The target is Rare lipoprotein A from Hyphomicrobium.

Target sequence: MTTHAPWRAFFAVAALAGAAFVTYADTAAAKTPGKTYCYNKVCHRVKTLDEMEKLVGHEEVLVSSYYDDCKVDKFNPCTRLSSGEEHRPDLPDNAASPVYPNGTILLLEKNGTKLLVRVNNSGPYRKGRMLDVSRAAAEELGFKKKGVAKIKVTVISGPIR

Starting binder sequence: MDRRVEKIIEILEEILKPARRGPEDVEPLLEQLAEGLERFPQGDDDFPAAHAILFYLFGRLRESRSAEEIERIVDVMLRIARFVASERA

Predicted starting complex, target first:
């Protein structure tokens, strides 16, 4: 579907097509706090909102990868995230986590560079990978070329209730 | 502290005052907040991710229908703005 509107008018065009499509209800993967999801024999429980409130300020080191342009087939494009948002590898504040619920805000740090991200997607579901940041975030953190990095993560906020 | 960030913090703190908890009481401050966010540091050498998150939360704040939800959103926005202020000091 081609749109003639510039990118800054994208949401306005969606609004003109109908309010029912502002949040575009598609088959985006579910990500309910407290529930366990398993893909390819990797299972993770999404933390509850109560758990996240207790984790504000918590620090851990995670292995992160990054995502770029969607490579899903034509019948399942990566245009919708588990939050319902568009797939935007160009936005430095977007990240995916299999355990932090959507809406979690994290401070990422690598080699003195600090970056705030908002979790808005599920995954990765790969052993040893606990975070997947946008391409832009990986560029900011300086690990895009290597593809993976150990990242210090501090919980700034759980999802807003 | 950068005055643009300081202004955002002042507006957010004003929203949290008990006398201003209802949506009608907060609306004029939301207009000031929108103007402050337009001036928030967002260049390549600044915190563009922080600005993006604040703008996302502002959208949620404008749609809020309860004092409790307003308070929760503003508390998170304050944590972010204060982080930016401390990093720019």

Every structure and effect described here is a prediction, with no binding measurements behind it.

## Trial 1: Positions 53 and 56

We begin with I53E and Y56W in the binder's third helix, a pair predicted to diminish binding sharply. I53 rests against the target's D93, I105, L116, V117 and R118. Glutamate forms a salt bridge with R118 but otherwise keeps only I105, and binder A52 also leaves D93. W56 retains R118 and adds target E85. A charge probably suits the partly greasy pocket around position 53 poorly, though the swaps aren't separated here.

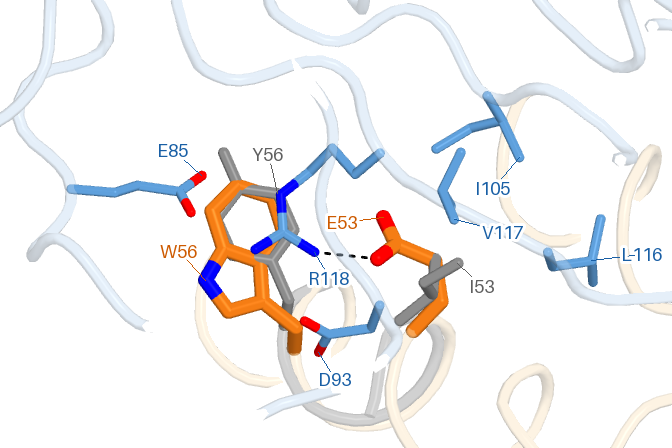
I53E and Y56W near target E85, D93 and R118, with old side chains gray, new ones orange and target residues blue. The close-ups each come from a single predicted structure, whose polar contacts are dashed; the text counts only contacts that most of the models share.

## Trial 2: Positions 72 and 83

In the fourth helix, R72M with F83R is predicted to diminish binding greatly. Originally, R72 hydrogen-bonds to the backbone of target R161, and F83 lies against target L107, K114 and L116. The variant cannot be placed reliably, so its contacts are unknown. Putting a positive charge among two leucines and a lysine is a plausible cause.

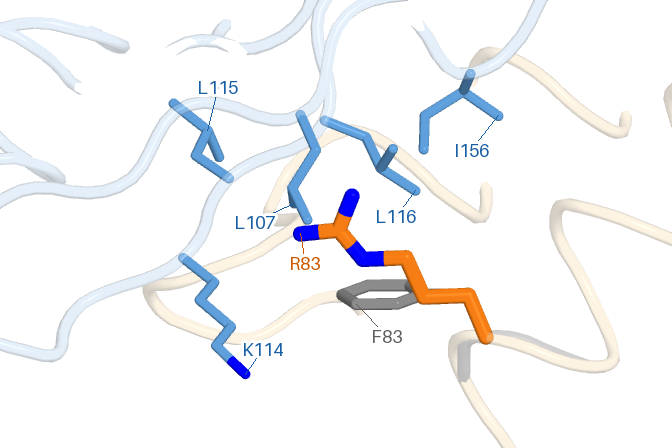
F83R beside target L107, K114 and L116, with the variant overlaid on the earlier pose.

## Trial 3: Positions 53 and 79

Together, I53H and R79Y are predicted to diminish binding steeply. Histidine gains a hydrogen bond to the backbone of target L116 but gives up I105. Tyrosine still touches target I156, without arginine's bond to its backbone, and binder V76 loses target I160. The new polar contact apparently cannot repay these losses.

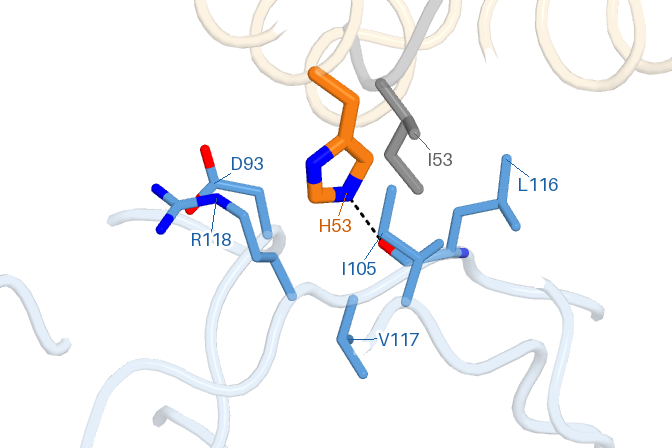
I53H among target D93, I105, L116, V117 and R118.

## Trial 4: Position 69

E69Q is predicted to boost binding. The glutamate has no lasting contact with the target, and the glutamine only grazes target R161, so the contacts don't explain the gain. We carry Q69 forward in the reference, the best design so far.

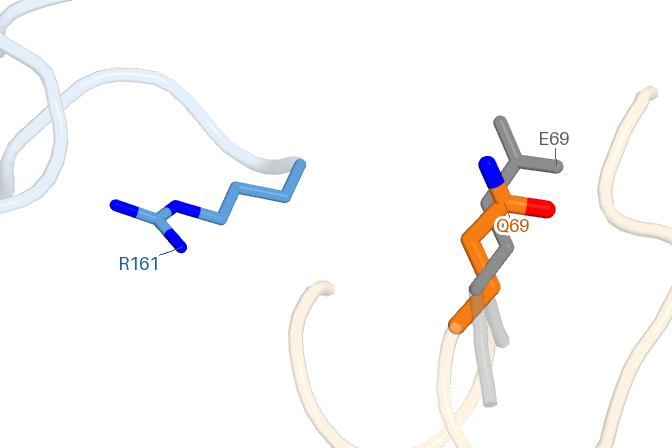
E69Q near target R161.

## Trial 5: Positions 56 and 72

Combining Y56I and R72V is predicted to diminish binding. Isoleucine keeps tyrosine's contact with target R118, and valine settles against target I160, which R72 only brushes in the reference. Binder R60 gains backbone hydrogen bonds to target I160 and R161, but binder A49 loses L115 and A52 loses D93. The smaller side chains may seat the third helix less well.

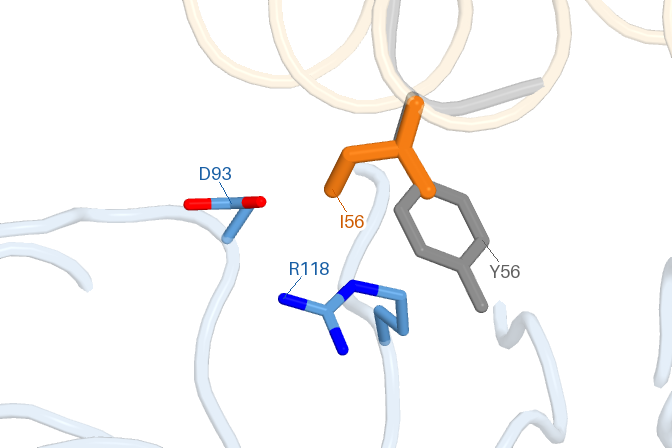
Y56I near target D93 and R118, with the old binder overlaid on the new pose.

## Trial 6: Positions 56 and 79

Next come Y56W and R79K, which are predicted to boost binding. The broader ring at 56 spans target R118 and I160, and binder L57 now reaches I160 too. Lysine preserves both the contact with target I156 and the bond to its backbone. Binder E87 lies less closely against target K114 but keeps their salt bridge.

Extra nonpolar contact around I160 may explain the gain, though neither swap is tested alone. It also points to I53E as the likelier problem in trial 1. W56 and K79 join Q69 in the reference.

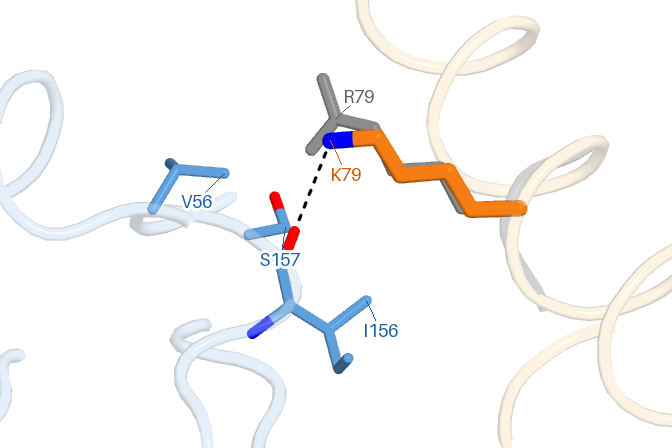
R79K beside target V56, I156 and S157.

## Trial 7: Position 49

A49M, in the third helix, is predicted to diminish binding severely. Alanine fits against target P92, D93 and L115, whereas methionine trades D93 for E140. The binder shifts, and although its P48 and E87 gain contact with target K114, F83 loses that residue and L57 loses I160. This spot seems too tight for a long side chain.

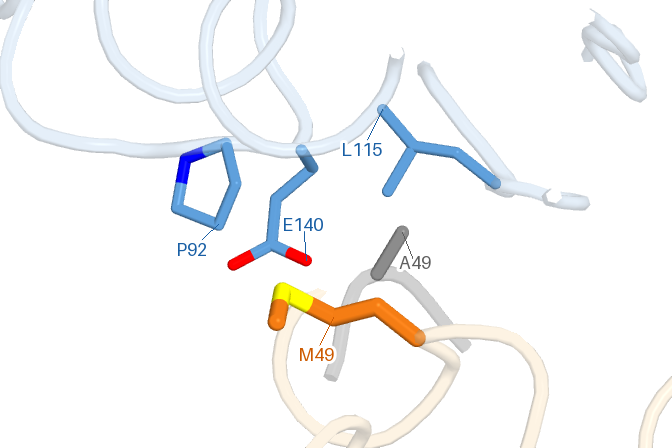
A49M near target P92, L115 and E140, with the old binder overlaid on the new pose.

## Trial 8: Position 76

The fourth-helix swap V76N is predicted to diminish binding heavily. Valine sits snugly on target S157, and asparagine hydrogen-bonds to it instead. The binder moves, separating L57 from target I160. One bond may not cover the cost of pulling an amide out of water, and asparagine is also a poor helix former.

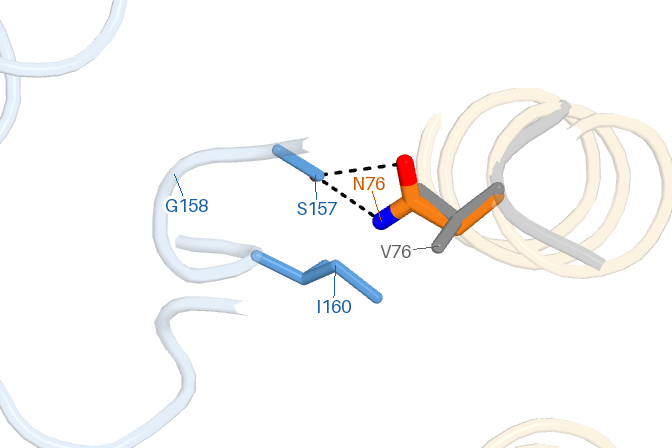
V76N near target S157, G158 and I160, with the old binder overlaid on the new pose.

## Trial 9: Positions 46 and 72

With D46Q and R72H, predicted binding is essentially unchanged. Binder position 46, in a loop, makes no consistent target contact either way. H72 keeps arginine's contact with target I160 and adds a hydrogen bond to S157, while binder L57 loses I160. The reference stands.

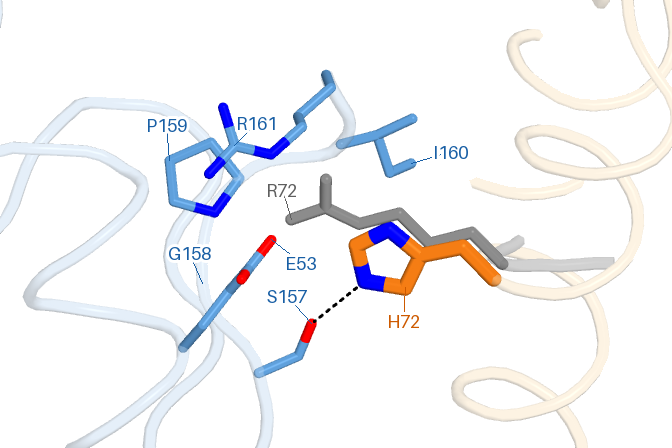
R72H beside target S157, I160 and R161.

## Trial 10: Position 73

Shortening a fourth-helix side chain with I73V leaves predicted binding about level. Both residues touch target I160, so the extra carbon appears dispensable. Binder L57 again loses I160, which suggests that this contact alone counts for little. We keep I73.

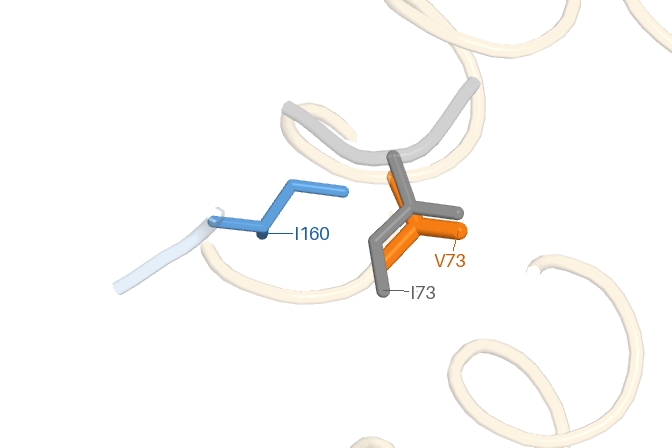
I73V next to target I160.

## Trial 11: Positions 52 and 79

The pair A52H and K79Y makes little difference to predicted binding and is not adopted. Histidine contacts target D93 as alanine does, and tyrosine stays on target I156 without the backbone bond. The binder shifts, with I53 leaving target R118 and L57 leaving I160. Since Y79 is tolerated here, I53H becomes the stronger suspect in trial 3, although the backgrounds differ.

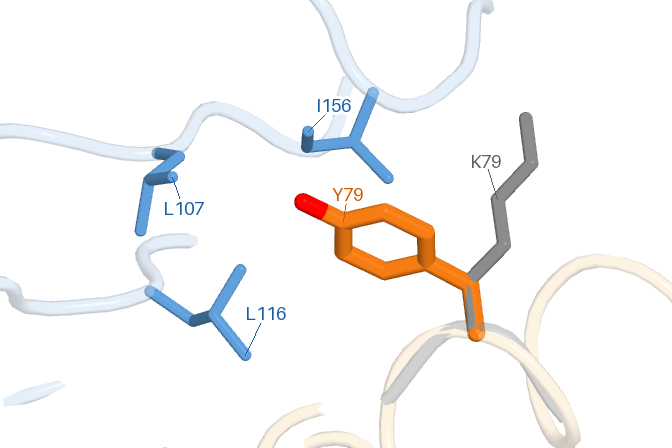
K79Y near target L107, L116 and I156, with the old binder overlaid on the new pose.

## Trial 12: Position 87

Near the end of the fourth helix, E87L is predicted to diminish binding. Glutamate forms a salt bridge with target K114, which leucine merely skims, and binder L57 loses target I160. Removing the charge pair is the likely cost.

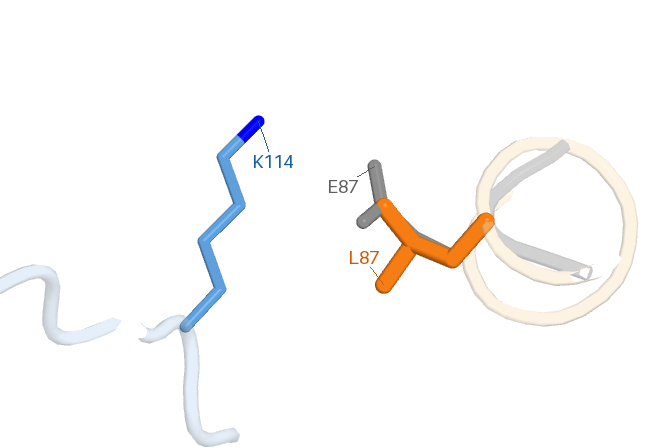
E87L beside target K114.

## Trial 13: Position 48

For P48M, early in the third helix, predicted binding holds roughly steady. Methionine makes fuller contact with target P92 than proline does. However, the binder shifts, bringing its D45 and D46 near the similarly negative target E140 and taking L57 off I160. Repulsion may cancel the better fit, and P48 stays.

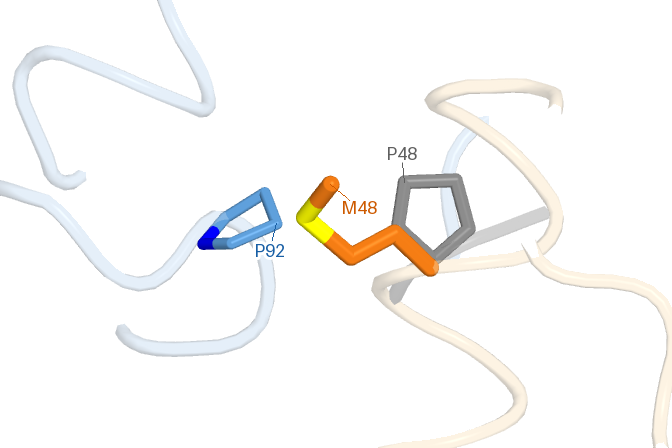
P48M next to target P92, with the old binder overlaid on the new pose.

## Trial 14: Positions 49 and 53

A49N plus I53K is predicted to diminish binding drastically. Asparagine keeps only target L115, losing P92 and D93. Lysine bonds to the backbone of target D93 and touches L116 and V117, but drops I105 and R118. As the binder moves, it gains contacts at target L115 and K114, yet its A52 leaves D93, F83 leaves L116 and K79 loses its backbone bond. Added bulk and polarity seem to unsettle both helices.

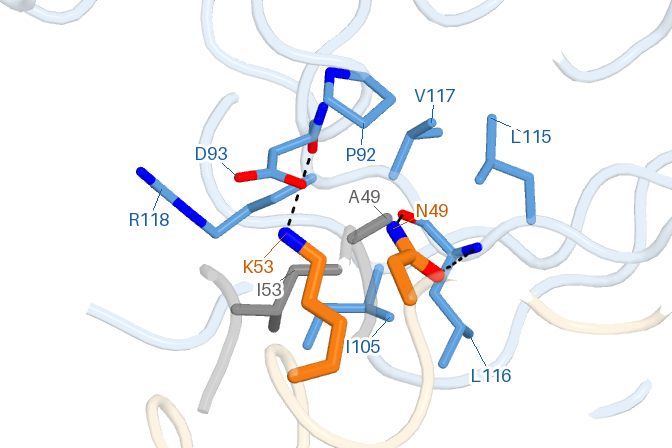
I53K and A49N near target P92, D93, L115, L116 and R118.

## Trial 15: Positions 52 and 53

Pairing A52Y with I53R is predicted to diminish binding by a wide margin. In the reference, both positions touch target D93, with I53 also filling the neighboring pocket. No dependable pose emerges for the variant. Two large side chains may crowd this surface, and arginine could be repelled by target R118.

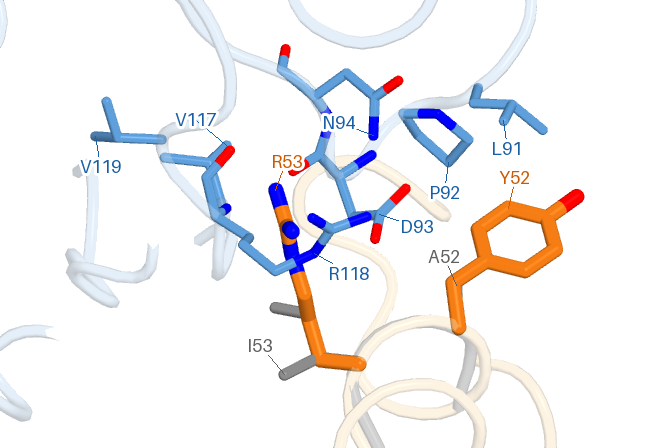
I53R and A52Y near target D93, V117 and R118, with the variant overlaid on the earlier pose.

## Trial 16: Positions 69 and 72

Q69R with R72K has no clear effect on predicted binding. Where Q69 grazes target R161, arginine touches I160 and bonds to its backbone. K72 maintains the old contact with I160, while binder L57 loses it. This edge seems to accept several side chains, and the reference is unchanged.

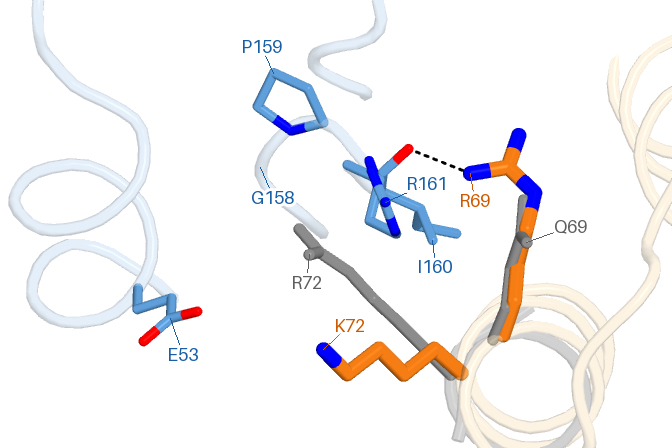
R72K and Q69R near target P159, I160 and R161.

## What the target asks of a binder

The best design overall comes from trial 6 and carries Y56W, E69Q and R79K. It is predicted to bind better than the start, with a confidently modelled interface.

Final binder sequence: MDRRVEKIIEILEEILKPARRGPEDVEPLLEQLAEGLERFPQGDDDFPAAHAILFWLFGRLRESRSAEQIERIVDVMLKIARFVASERA

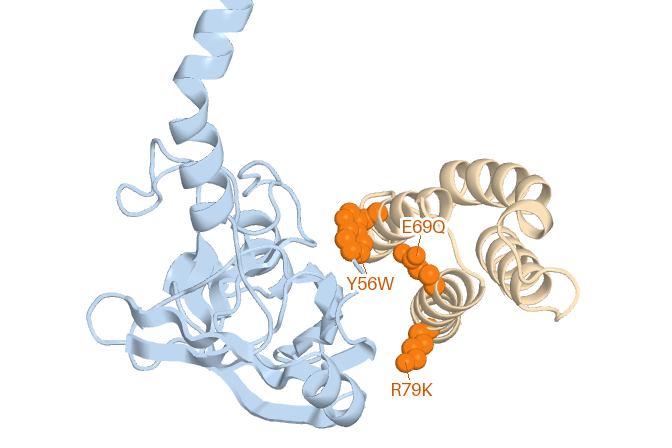
The final complex, with the target pale blue, the binder pale orange and the changed side chains as orange spheres.

On the binder's third helix, the predictions favor a small residue at 49, against target P92, D93 and L115, and nonpolar I53 in the pocket beside I105, L116 and V117. Every replacement of I53 is polar or charged and fares badly, though each comes with a second swap. Tryptophan at 56, introduced alongside K79, spans target R118 and I160.

On the fourth helix, they favor valine over asparagine at 76 and an acid at 87 facing target K114. They also support keeping F83 against target L107 and L116, on less direct evidence. K79 reaches the backbone of target I156, although that bond appears optional. Glutamine is preferred to glutamate at 69, and binder positions 46, 48, 52, 72 and 73 allow some variation.

Above all, the predictions argue against crowding position 49, or trading the close nonpolar fit at 53 and 76 for a new hydrogen bond or salt bridge.